The target was a Spo0A C-terminal domain-containing protein from Fournierella sp., possibly a single domain of it: MNEQTYEQQLDRMLAELSVSKRLFGYPMLRRAVLLVAERPALIGAVTKELYPLVAAEFGMVPHQVEGAIRRALVSAWEKGDKMVQKVYFDHTISEKRGRPTNSEFIADLAERLRSGRVF

The starting binder was a 93-residue miniprotein: SEAREKRLSEKLHKAFMKELRKKAKNAKTDEEIADAGLAIMSEMDLDDIELLLEAFERRNPGSEELRKLVESFKAGNFGNNEVLAKVFKEALQ

The site on the target combined a hydrophobic patch (F24, M28, F58 and M60) with a polar surround of R22, H63, Q64 and R71. The binder met it mainly through helix 2, the turn into helix 3, and the loop before helix 5. All structures and binding outcomes here were predictions, with no experiment behind them. A script chose the swaps, always in the binder, and each mutant was compared with its parent, the best design up to that point.

## Mutant 1

The first swaps were A39D, S42L and E43Q, all in helix 2. A39 had grazed target R71, S42 had hydrogen-bonded to it while resting on target F24 and A68, and E43 had formed a salt bridge with it. With these changes, predicted affinity fell sharply.

No reliable complex emerged. Losing both polar links to the arginine may have contributed, and the starting design remained the parent.

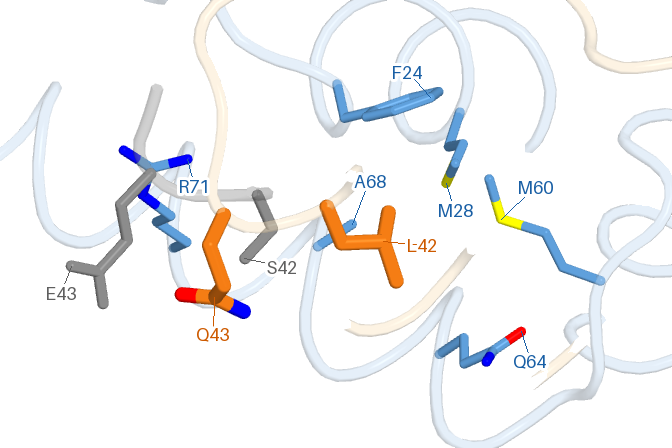
S42L and E43Q near target F24, Q64, A68 and R71, with old side chains in gray, new ones in orange and target residues in blue. Dashes in these pictures mark polar contacts in a single prediction; only those that persist from model to model count as bonds in the text.

## Mutant 2

L38P, L46A and N81A touched helices 2, 3 and 5. Both leucines had lain against target F24. L38 also met target Q64, L46 made a backbone hydrogen bond with target R22, and N81 hydrogen-bonded to Q64. Bearing these swaps, the binder was predicted to bind far less strongly.

Its placement was uncertain. Proline could have disrupted helix 2, and alanine would cover less of F24.

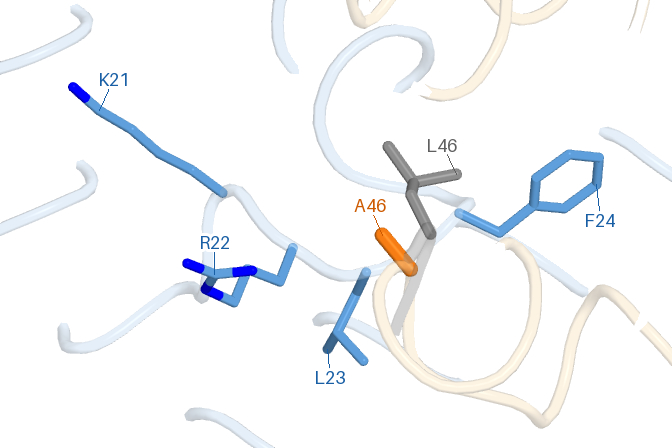
L46A beside target K21, R22, L23 and F24.

## Mutant 3

A39V and N77R replaced residues at the edge of the interface: A39 had skimmed target R71, and loop residue N77 target F58 and G59. Predicted binding went up.

V39 now packed against R71, plausibly because valine reached the arginine's hydrocarbon stem better than alanine. R77 only brushed target E57 and F58, though its charge may have suited the glutamate. Neither swap could be credited alone, and both were carried forward.

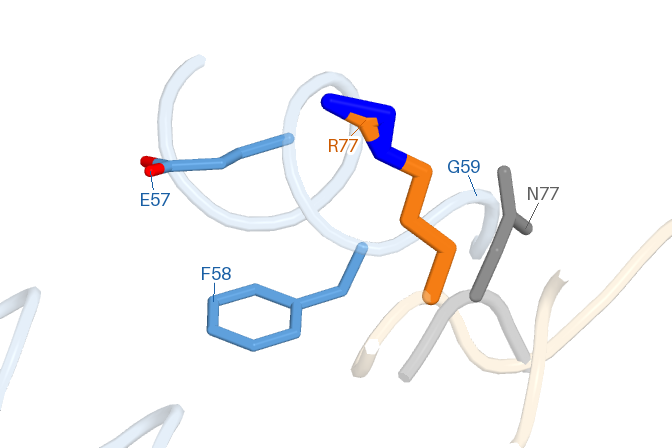
N77R beside target E57, F58 and G59.

## Mutant 4

M41V was paired with F78M. In helix 2, M41 had only grazed target F24, whereas loop residue F78 had nestled among target F24, P27, M28 and F58, bonding backbone to backbone with F58. Carrying the pair, the binder was expected to attach less firmly.

V41 remained marginal, and M78 kept only F24. Binder E31, D47 and R77 gained contacts with target H63, R22 and F58, respectively, without making up the loss. A flexible methionine probably filled the patch less well than the ring.

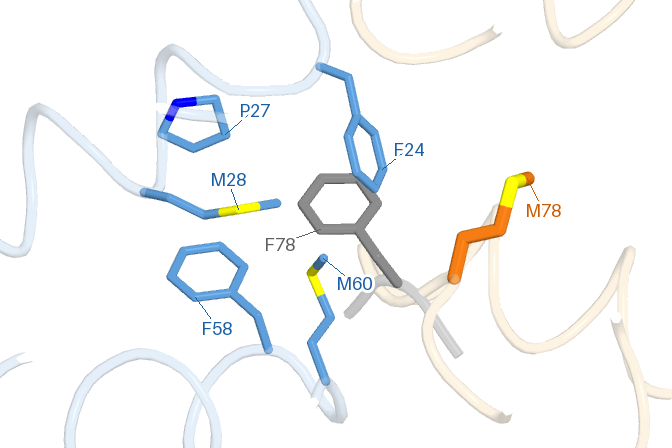
F78M among target F24, P27, M28, F58 and M60.

## Mutant 5

Next came D45E, E50L and K68A. Loop residue D45 had leaned on target R22 in a salt bridge, while binder E50 and K68, in helices 3 and 4, had no lasting target contact. In the model, this mutant seemed to bind less strongly than the parent.

E45 kept the bridge and the packing, and L50 and A68 stayed clear of the target. The contacts did not explain the decline.

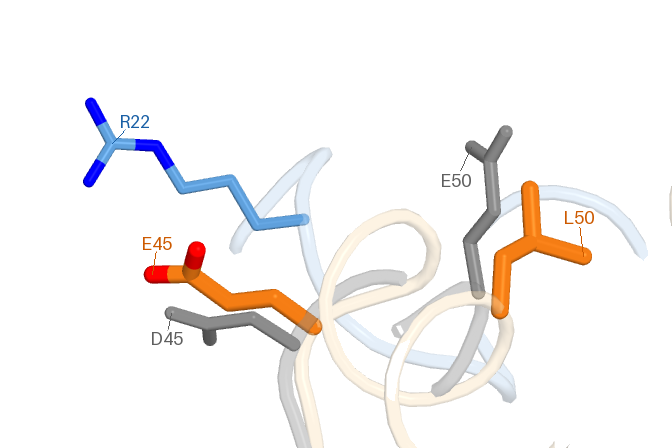
D45E and E50L, shown with target R22.

## Mutant 6

This mutant combined K14R, E31K and N81P. K14 in helix 1 had lain outside the interface, E31 had rested on target H63, and N81 had hydrogen-bonded to target Q64. Through these swaps, computed affinity dropped steeply.

No dependable pose was found. Proline could not offer asparagine's hydrogen bond, and the charge reversal beside H63 may have added to the cost.

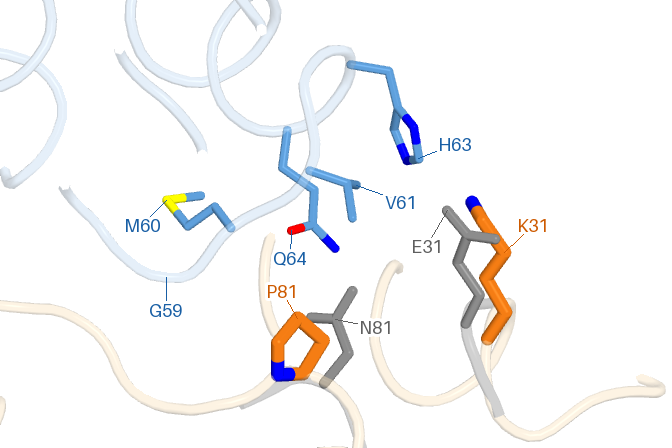
N81P and E31K, overlaid on the parent's pose, near target V61, H63 and Q64.

## Mutant 7

M41V, M44E and D45W clustered around the end of helix 2. M41 had brushed target F24, M44 had brushed target R22 and L23, and D45 had paired with R22. Bearing all three, the binder showed much weaker predicted binding.

The model could not place it with confidence. Tryptophan put an uncharged, bulky ring where the salt bridge had been, a plausible but unisolated cause.

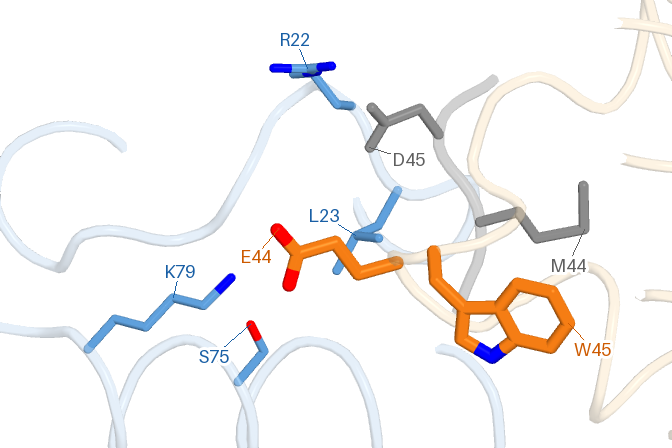
D45W and M44E, overlaid on the parent's pose, with target R22, L23, S75 and K79.

## Mutant 8

The swaps were E43N, M44F and L46I. E43 had packed against target R71, M44 had skirted target R22 and L23, and L46 had touched R22 and target F24. Modelled binding went far down.

N43 hardly reached R71, and F44 made only glancing contacts. I46 held on to R22, backbone bond included, but lost F24. Shorter reach at 43 and a different branch point at 46 may have loosened the fit.

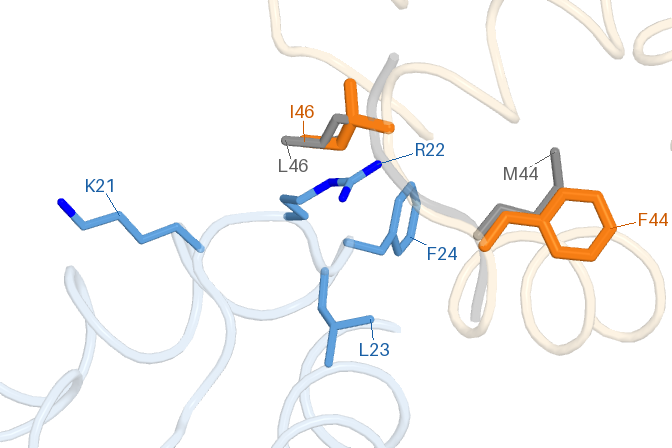
L46I and M44F beside target K21, R22, L23 and F24.

## Mutant 9

M44Q and N80Y altered two loops. M44 had lightly touched target R22 and L23, and N80 target G59. Carrying them, the binder was predicted to attach far less firmly.

No convincing complex formed. Such faint original contacts did not account for this, though either residue might have supported the binder's own shape.

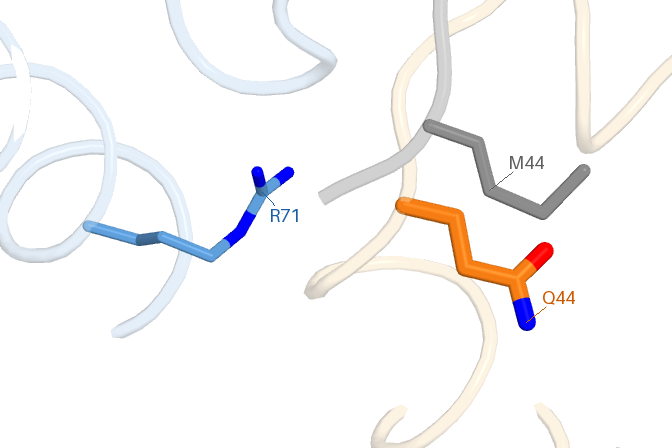
M44Q, shown with target R71.

## Mutant 10

V39D, R77N and N80D were tried together. V39 had lain against target R71, R77 had skimmed target E57 and F58, and N80 had skimmed target G59. This mutant appeared, by prediction, to bind far less strongly than the parent.

Its pose was unresolved. Both gains in size from mutant 3 were not simply undone: 77 reverted, but 39 became charged. As in mutant 1, aspartate at 39 came with a large loss despite the nearby arginine, hinting that this position suited nonpolar packing.

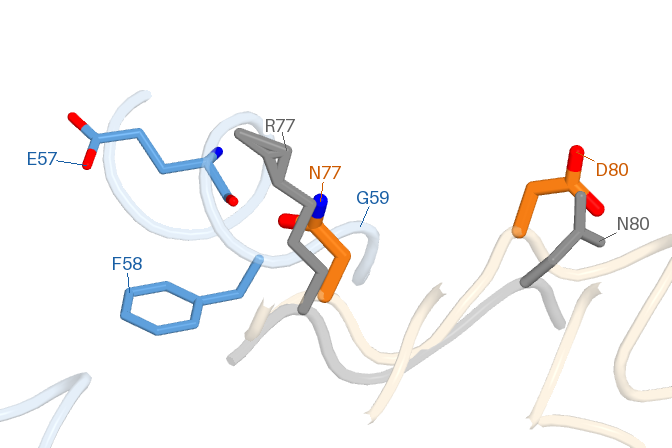
R77N and N80D beside target E57, F58 and G59.

## Mutant 11

This set was L38D, V39A and F78L. L38 had contacted target F24 and Q64, V39 target R71, and F78 the target's hydrophobic patch. With these swaps, predicted affinity fell heavily.

No trustworthy pose remained. A carboxylate beside F24 would be costly to bury, and smaller side chains at 39 and 78 probably weakened the packing further.

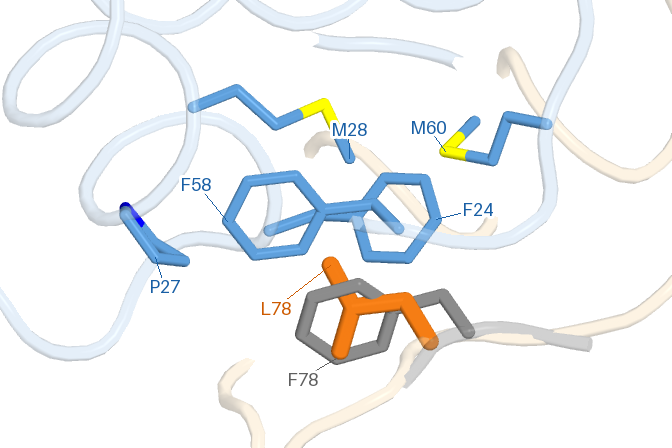
F78L among target F24, P27, M28, F58 and M60.

## Mutant 12

E43S, D45E and R77E changed three charged residues. E43 had rested on target R71, D45 had bridged to target R22, and R77 had grazed target E57 and F58. Bearing them, the binder was computed to bind much less strongly.

S43 left R71 and just brushed target L23, while E77 lost steady contact, perhaps repelled by E57. E45 touched R22 without a salt bridge. It had kept that bridge in mutant 5, so the extra length alone did not explain the loss.

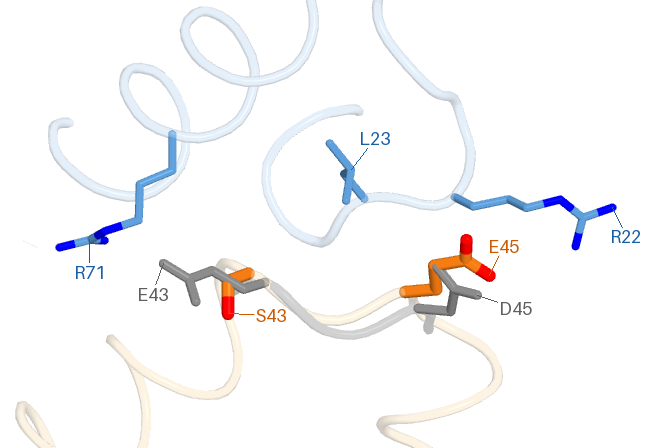
D45E and E43S near target R22, L23 and R71.

## Mutant 13

D45Q and N80Q placed glutamine in two loops. D45 had formed the salt bridge with target R22, and N80 had been at the fringe of target G59. Predicted binding went down.

Q45 still lay against R22, with a neutral hydrogen bond replacing the bridge, and Q80 stayed marginal. Lost charge pairing was a likely factor, although glutamate's results suggested that charge was not all that mattered at 45.

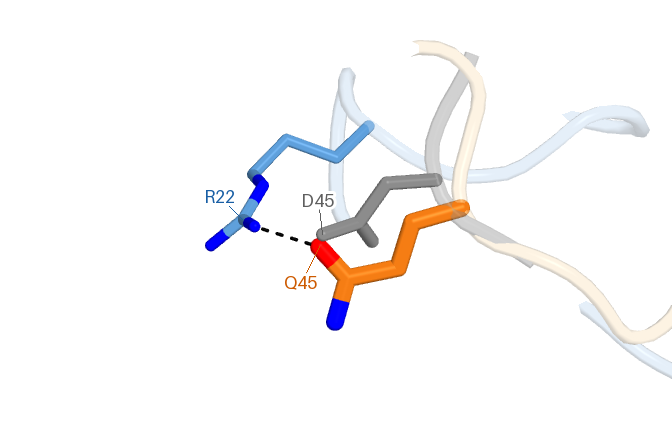
D45Q beside target R22.

## Mutant 14

H13Y, M41Q and E90K fell in helices 1, 2 and 5. H13 and E90 had no persistent target contact, and M41 had only skimmed target F24. Carrying these swaps, the binder was predicted to attach far more firmly.

Q41 packed on F24, while Y13 and K90 stayed off the target. Binder L38 also reached target M60, and R77 hydrogen-bonded to the backbone of target A56. Glutamine may have lain along the ring with its amide exposed, letting the interface settle, but the distant swaps could also have helped. All three passed into the new parent.

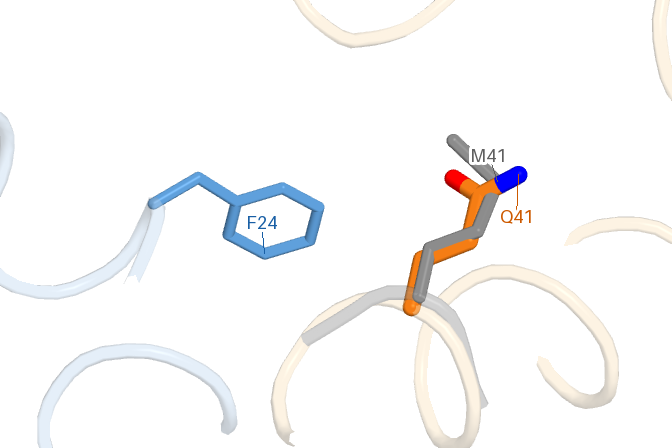
M41Q beside target F24.

## Mutant 15

The swaps were D35R, E43Q and L46F. D35 in helix 2 had hydrogen-bonded to target H63 and Q64, E43 had lain on target R71, and L46 had fitted against target R22, L23 and F24. The mutant seemed to bind far less strongly than the parent in the model.

It had no well-defined pose. Arginine could not replace aspartate as a hydrogen-bond acceptor, and phenylalanine may have crowded the space at 46.

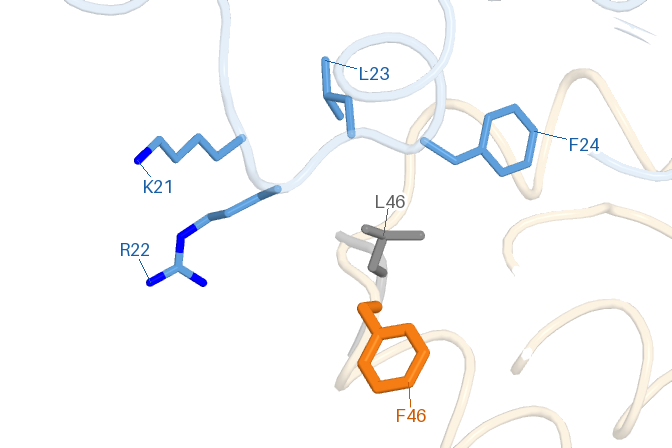
L46F, overlaid on the parent's pose, beside target K21, R22, L23 and F24.

## Mutant 16

S9G, L38V and F78Y came next. S9 in helix 1 had been away from the target, L38 had met target F24, M60 and Q64, and F78 had occupied the hydrophobic patch. Through these changes, modelled affinity fell.

Y78 preserved the ring's contacts and G9 made none, but V38 retained only Q64. Binder L46 lost its packing on target R22, while S42 gained target A68. Valine's shorter reach was the most visible suspect.

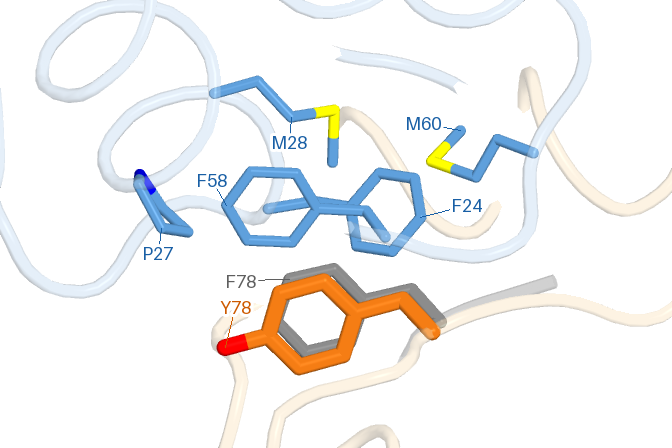
F78Y among target F24, P27, M28, F58 and M60.

## Mutant 17

This mutant carried E31F, D35E and R77L. E31 had rested on target H63, and D35 had bonded to H63 and target Q64. R77 had bonded to the backbone of target A56 and E57 while lying on F58. Bearing these swaps, the binder was expected to bind much less strongly.

Its position could not be settled. Leucine had no side-chain donors for those backbone bonds, and glutamate may have overshot the spacing at 35.

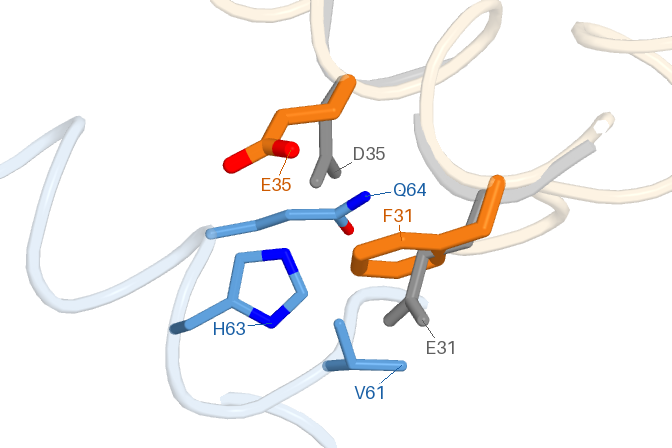
D35E and E31F, overlaid on the parent's pose, near target V61, H63 and Q64.

## Mutant 18

S42F was combined with L46I. S42 had touched target F24 and hydrogen-bonded to target R71, and L46 had packed on target R22, L23 and F24. Predicted binding went down.

F42 spread across target F24, M60, Q64, G67, A68 and R71, and binder E43 gained a salt bridge with R71. However, serine's hydrogen bond was gone, and I46 kept only its F24 packing and R22 backbone bond. Binder L38, V39 and Q41 lost their packing on M60, R71 and F24, respectively. The ring may have won its contacts by displacing its neighbors.

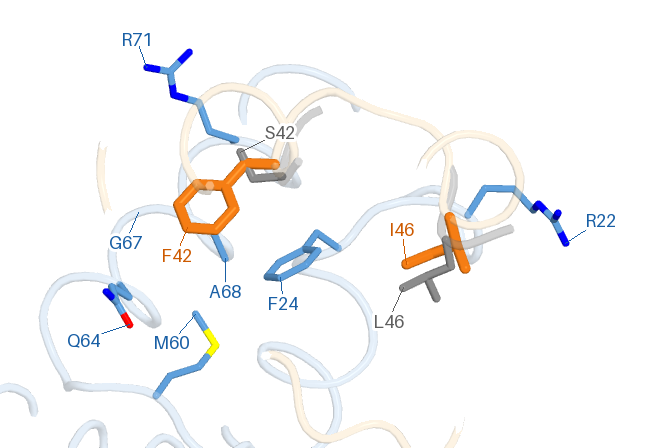
S42F and L46I among target R22, F24, M60, Q64, G67, A68 and R71.

## What the predictions favored

The best design was mutant 14, carrying H13Y, A39V, M41Q, N77R and E90K. It had a confidently modelled interface and far stronger predicted binding than the start.

Its sequence was: SEAREKRLSEKLYKAFMKELRKKAKNAKTDEEIADAGLVIQSEMDLDDIELLLEAFERRNPGSEELRKLVESFKAGRFGNNEVLAKVFKKALQ

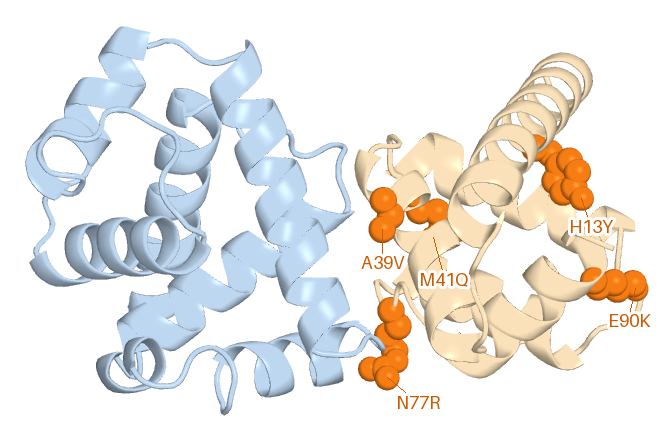
The whole final complex, with the target in pale blue, the binder in pale orange and side chains that differ from the start as orange spheres.

Every mutant held several swaps, so preferences at single positions remained inferences. The predictions favored enclosing target F24 with binder L38, Q41, S42, L46, I49 and F78. That meant leucine's reach at 38 and 46, a small polar residue at 42, and an aromatic ring at 78 extending to target P27, M28 and F58.

Around that core, they favored short acids at 35 and 45, the first facing target H63 and Q64 and the second target R22. Binder E31 rested on H63, and N81 offered an amide to Q64. Target R71 was best flanked by nonpolar V39 and the long side chain of E43, while binder R77 supplied donors to the backbone of target A56 and E57.

The predictions argued against prolines in the contacting helices, acids at 38 or 39, charge reversals at 31, 35 or 77, smaller residues on the hydrophobic patch, and added bulk at 42 or 46.